User: The starting design is a 72-residue minibinder against a DUF4783 domain-containing protein from Tannerella serpentiformis.

Target: MRKLKTTILALFTAWGVYAADITPITEAMKSGNTAALSGSMYTEADVSVPGVSQRASAAEAAAILGRFFQGNPPTGFTVVHQADKNGGGFVVGKLQTASREYRVNITYVLKDGRALMQTIRIE

Starting design: SQEEQEDFDEDIKSALRAFRDMGEKAKTKKAAERMLEFVQQLEPAVNKDNKDLVDMYEKDSKILKEIVASFQ

This is the structural model for those sequences.
């Protein structure tokens, strides 16, 4: 069953599949730390939250996320799936807030061993 | 559980929609190719027992391949 395959996949990922360390991103998301999120962004990012979708500088993207977090204080962040290859990758995640859970999709590039977000979509 | 699998499958559908939308809005061939690559890397997470998800994966892959081919 898929549940069992997911458990087995987690065991097998220790053997043959690596993904970039995204702890700076996941910690910033679950704490609503927009300064930390901006520090983990590429020079510009496409940010989409309910009601706002635009390409922005890292500072402007952080401001958009900050306004979203003010209305929706984060309580946690769960990584559902992550993969990267050829210097870029993505995260499928869930953002827990006091009111509801949001589905999150992030794309990133790897630069000097760091994952820098290029897109953030919260829905 | 069945609820956990259904929720996981919905998370994967959300990612497929996001990559397809980004590919449809891509302004360069490289940007579209990147979205196709991400859809392809999502394949191990596609639940083969969920026919709707499999069909969505295959359709979105085809759409992104066509978008990539449309550049030039």
């Amino acid at each position: 069953m898929r549940k069992l395959k997911t458990t087995i996949l987690a065991l097998f990922t220790a053997w043959g599949v690596y993904a970039a360390d995204i702890t700076p991103i996941t910690e910033a998301m679950k704490s609503g730390n927009t300064a930390a999120l901006s520090g983990s962004m590429y020079t510009e990012a496409d940010v989409s939250v309910p009601g706002v979708s635009q390409r922005a500088s890292a500072a402007e993207a952080a401001a958009i996320l900050g306004r979203f977090f003010q209305g929706n204080p984060p309580t946690g962040f769960t990584v559902v799936h992550q993969a990267d290859k050829n210097g870029g990758g993505f995260v499928v995640g869930k953002l827990q807030t006091a009111s509801r859970e949001y589905r999150v999709n992030i794309t990133y590039v790897l630069k000097d061993g760091r994952a820098l977000m290029q897109t953030i979509r919260i829905e | 559980s069945q609820e956990e699998q259904e929720d996981f499958d919905e998370d994967i559908k959300s990612a497929l929609r996001a990559f397809r939308d980004m590919g449809e809005k891509a302004k360069t061939k490289k940007a579209a190719e990147r979205m196709l690559e991400f859809v392809q890397q999502l394949e191990p997470a596609v639940n083969k027992d969920n026919k709707d998800l499999v069909d969505m994966y295959e359709k979105d892959s085809k759409i992104l391949k066509e978008i990539v081919a449309s550049f030039q």

How does it sit?

Model: Two binder helices lie across the target's strands. All structures and outcomes here are computed predictions, not measurements.

On helix 1, binder D7, D11, R17 and D21 form salt bridges, while A15 rests on target V92, and A18 on target N105 and R121. Binder F19 joins F38, Q41 and L42 from helix 2 around target F90.

User: True or false: Q41->L strengthens binding.

Model: True, predicted binding improves, and this becomes the current lead. Glutamine touches target A83 and F90; leucine keeps both and adds D84 and K85. A nonpolar side chain probably suits the alanine and aromatic ring better than an amide does.

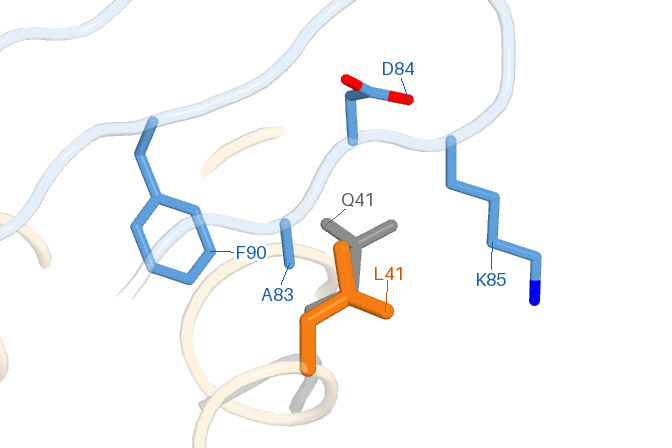
Q41->L beside target A83, D84, K85 and F90, with the old side chain gray, the new one orange and target residues blue. Dashes in these pictures mark polar contacts in a single prediction; only those that persist from model to model count as bonds in the text.

User: Estimate whether R17->N + R34->M improves, impairs or maintains binding.

Model: It likely maintains predicted binding, so the lead stays. Binder position 17 loses its salt bridge to target E123, and position 34 its hydrogen bonds to target Q118 and the Y108 backbone. These polar links appear dispensable.

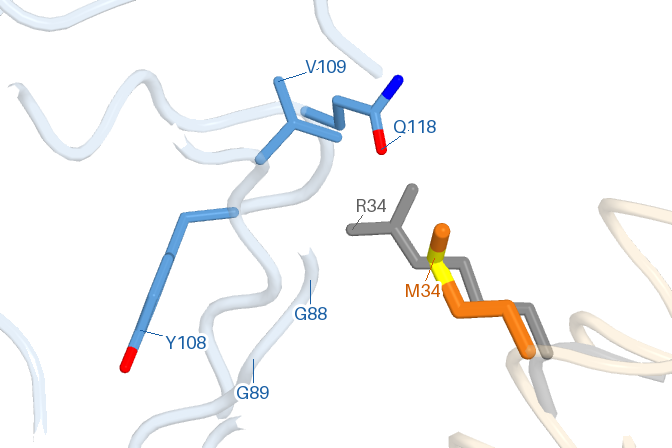
R34->M near target Y108, V109 and Q118.

User: Would L41->V be a step backward?

Model: No, the prediction is more like standing still, and leucine stays. Valine loses target A83 and D84 but holds K85 and F90, which may be enough.

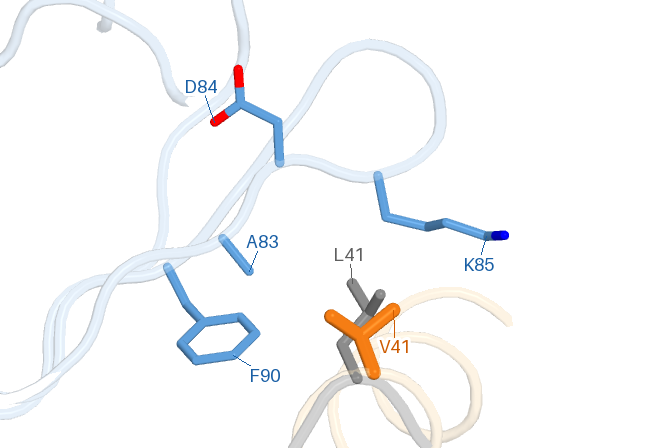
L41->V beside target A83, D84, K85 and F90.

User: True or false: E4->L + L41->F strengthens binding.

Model: False; predicted binding gets far weaker. Binder position 4 has no lasting contact either way. F41 keeps target A83 and F90 but loses D84 and K85, and binder A15 and A45 lose their packing. The ring may be too bulky here, though neither mutation is tested alone.

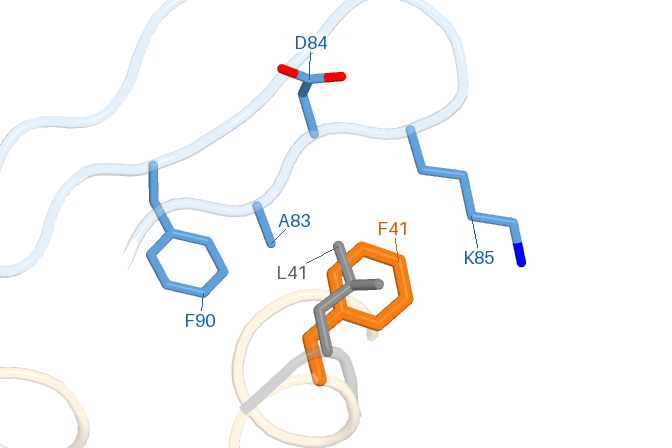
L41->F beside target A83, D84, K85 and F90.

User: Does A15->Y + L42->F improve, impair or maintain binding?

Model: It is predicted to impair binding severely. In the lead, binder A15 sits against target V92, and L42 against target F90. The variant cannot be placed reliably, so there are no new contacts to interpret. Crowding by either larger side chain is only a guess.

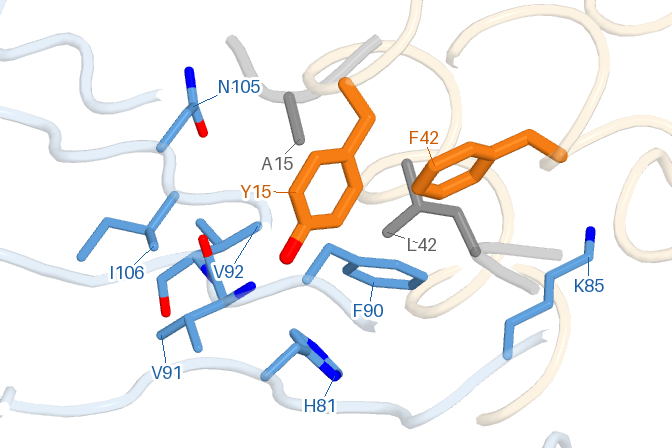
A15->Y + L42->F with target H81, F90, V92 and N105.

User: Would E4->I set the binder back?

Model: No, modelled binding is about level, and the lead is unchanged. Neither side chain at this early helix 1 position engages the target steadily. A new backbone hydrogen bond between binder D7 and target R103 brings no evident benefit.

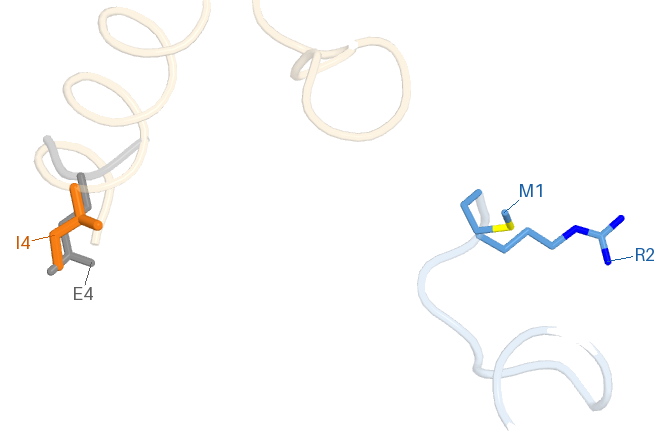
E4->I with target M1 and R2.

User: True or false: A18->Y + F19->Y strengthens binding.

Model: False; computed binding is much weaker. Binder Y18 keeps target N105 and R121 and adds a hydrogen bond to T119, while Y19 stays on target F90. Binder M22 loses target T107, but that hardly explains so large a drop, and neither tyrosine can be singled out.

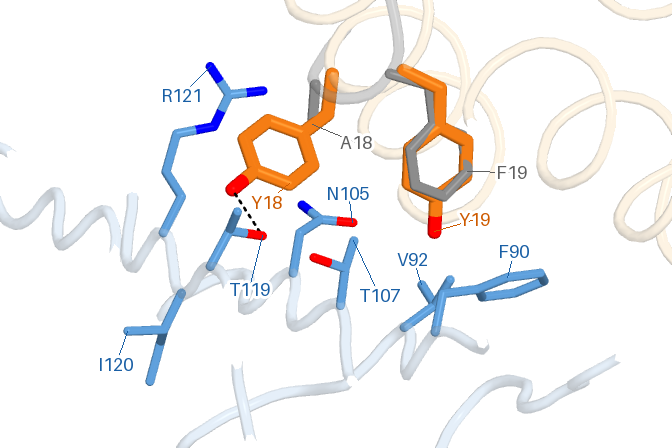
A18->Y + F19->Y among target F90, N105, T119 and R121.

User: What is your estimate for E37->R: better, worse or the same?

Model: About the same in the prediction, so it is not kept. On binder helix 2, arginine still lies against target K85 but gives up glutamate's hydrogen bond to target N86. Neither that bond nor the negative charge seems essential.

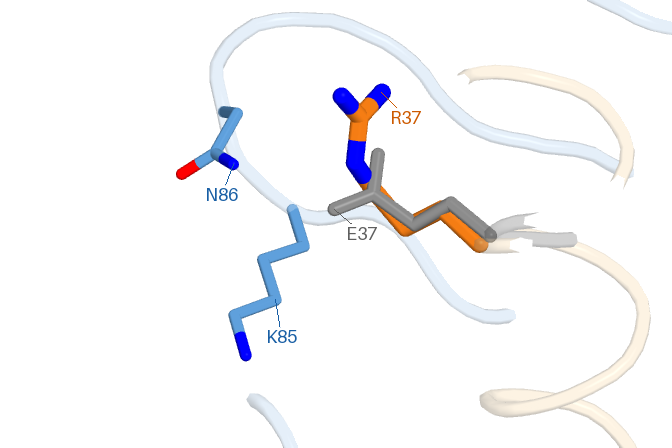
E37->R beside target K85 and N86.

User: Would L41->V + P44->V be a step backward?

Model: Yes, predicted binding worsens. Binder V41 again keeps only target K85 and F90, and V44 grazes target H81, where proline made no regular contact. Binder A15 loses target V92, and R34 its bond to target Q118. Since L41->V alone is neutral, replacing the proline, by itself or in this combination, probably disturbs how the helices sit.

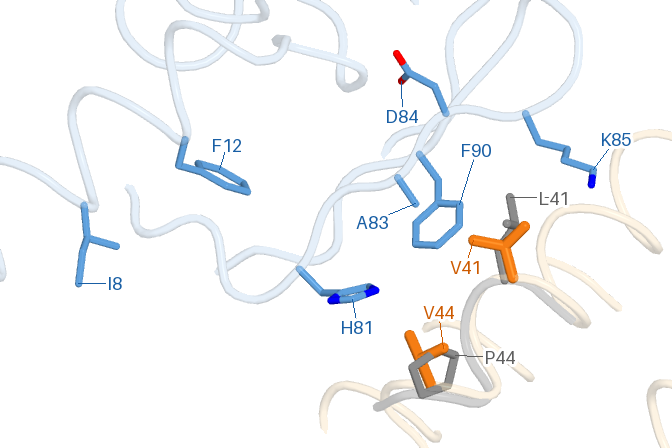
L41->V + P44->V near target H81, A83, K85 and F90.

User: True or false: D7->N strengthens binding.

Model: False; predicted binding is essentially unchanged, and D7 stays. Its salt bridges to target K94 and R103 fade to glancing contact, but the like-charge pairing with target E101 also goes. The two effects may cancel.

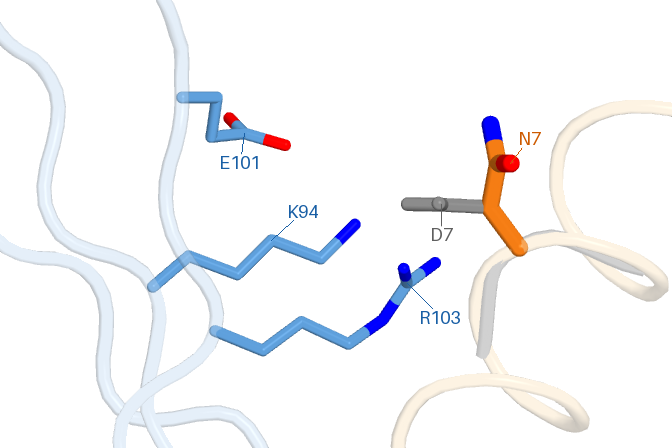
D7->N near target K94, E101 and R103.

User: Estimate whether F38->E helps, hurts or makes no difference.

Model: It likely hurts, with weaker modelled binding. Binder F38 covers target G88, G89, F90 and T107, whereas glutamate reaches only G89 and F90, and helix 1 contacts shift too. Glycines leave an open surface that plausibly suits a flat ring better than a carboxylate, which is costly to bury.

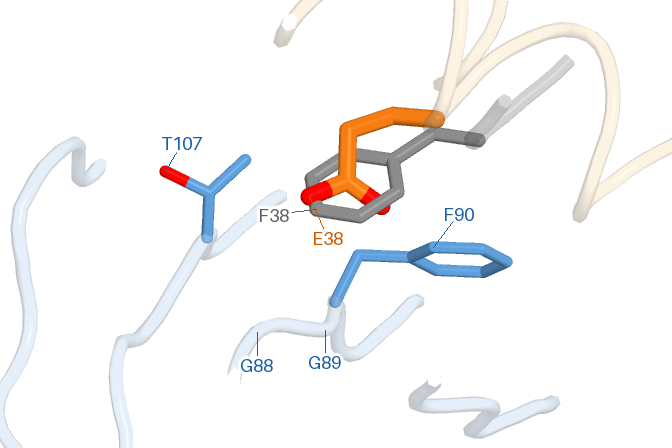
F38->E against target G88, G89, F90 and T107.

User: Would F19->Y + M22->Y lose ground?

Model: No, it is predicted to stand still, so the lead holds. Binder Y19 keeps target F90 and adds T107 and a hydrogen bond to N105. Binder Y22 keeps target T119 but loses T107, and A15 slips off target V92, so gains may offset losses. Tyrosine at 19 is tolerated here, which casts suspicion on Y18, or the pairing, in the earlier drop.

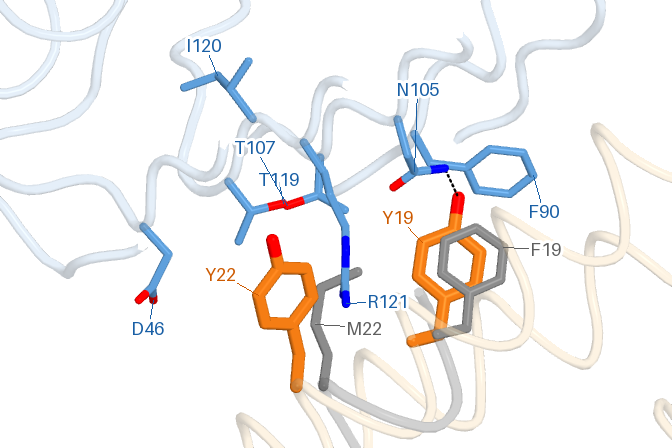
F19->Y + M22->Y among target F90, N105, T107 and T119.

User: True or false: S1->N + D21->E strengthens binding.

Model: False; expected binding is about the same, and neither mutation is kept. The binder's first residue has no settled contact before or after, and E21 preserves aspartate's salt bridge to target R121.

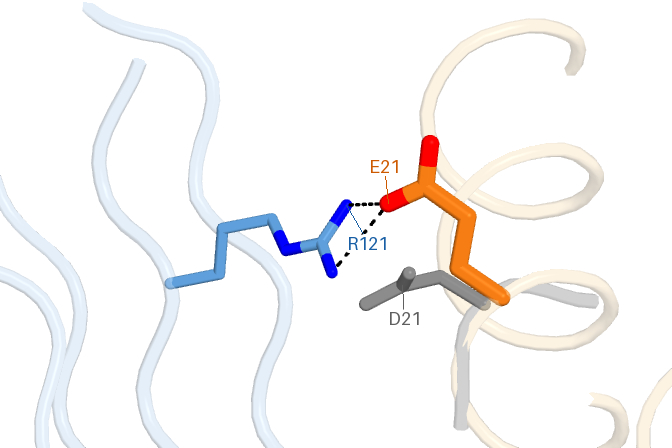
D21->E beside target R121.

User: Does E4->L + F38->S improve, impair or maintain binding?

Model: It likely impairs binding, by the prediction. Binder position 4 still contributes no steady contact, while S38 only brushes target F90 and T107 and leaves the glycines uncovered. Binder F19 and M35 pick up target T107 as M22 loses it. The missing ring is the probable cause, in line with F38->E, though this step does not isolate it.

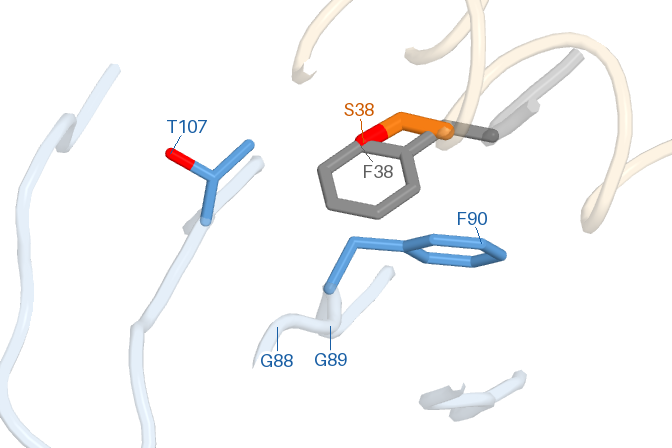
F38->S against target G88, G89, F90 and T107.

User: Would F8->K + A18->F be a step backward?

Model: No, it is a predicted step forward, and both mutations join L41 in the current lead. Binder K8 touches target V80, as phenylalanine did. Binder F18 keeps target N105 and R121 and extends over I106, T107 and T119. Elsewhere, binder L42 gains target H81, while K25 comes near the like-charged target R121.

The broader packing of F18 is a plausible source of the gain, but the mutations are not separated. Its fit suggests that bulk alone does not explain A18->Y + F19->Y; the hydroxyl or the accompanying mutation may make the difference.

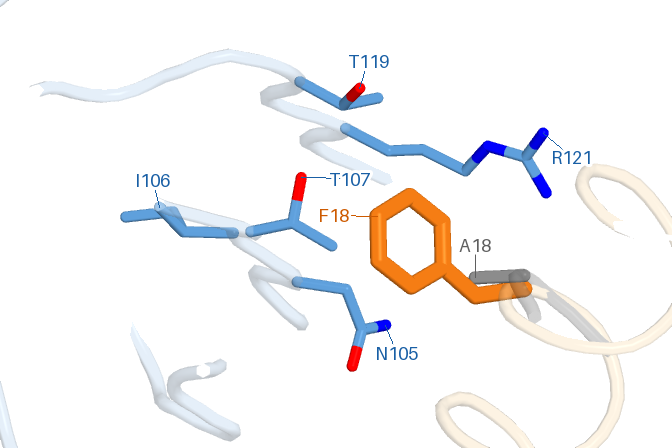
A18->F among target N105, I106, T107, T119 and R121.

User: True or false: A15->G strengthens binding.

Model: False; computed binding hardly moves, and alanine stays. Glycine trades packing against target V92 for light contact with V92 and N105, so the methyl group seems to add little.

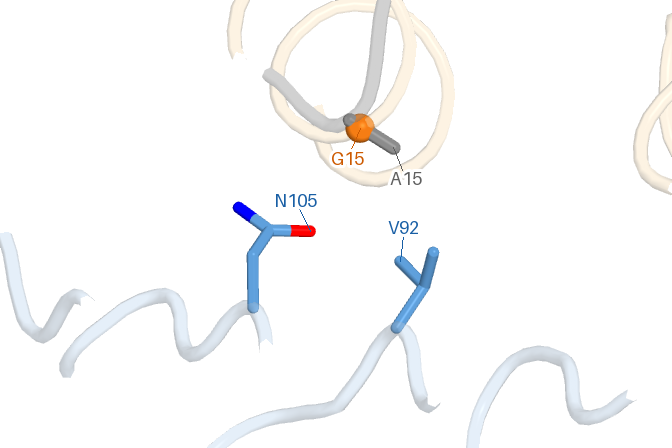
A15->G near target V92 and N105.

User: Which design is best overall?

Model: The one carrying F8->K + A18->F + Q41->L, which is predicted to bind far better than the start and has a confidently modelled interface.

Final design: SQEEQEDKDEDIKSALRFFRDMGEKAKTKKAAERMLEFVQLLEPAVNKDNKDLVDMYEKDSKILKEIVASFQ

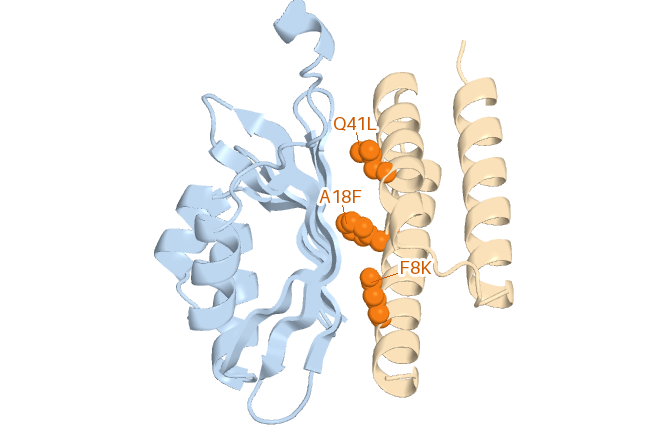
The final complex, with the target pale blue, the binder pale orange and the side chains changed from the start as orange spheres.

User: What does this target want from a binder?

Model: The predictions favor nonpolar packing across its strands. On the binder, that means phenylalanine at 38 over target G88, G89, F90 and T107, and leucine or valine at 41 against target K85 and F90. It probably also means phenylalanine at 18 across target N105, T107 and T119, seen only together with K8. Binder F19 and L42 complete the cluster around target F90.

Acidic binder residues at 11 and 21 complement target K94, R103 and R121, although their charge is never removed to test its worth. The polar contacts of binder positions 7, 17, 34 and 37 look negotiable.

The predictions disfavor a charged or small polar residue at 38, as seen with glutamate and serine. With less certainty, because the mutations come in pairs, they favor keeping position 15 small and proline at 44, and avoiding tyrosine at 18 and phenylalanine at 41 or 42.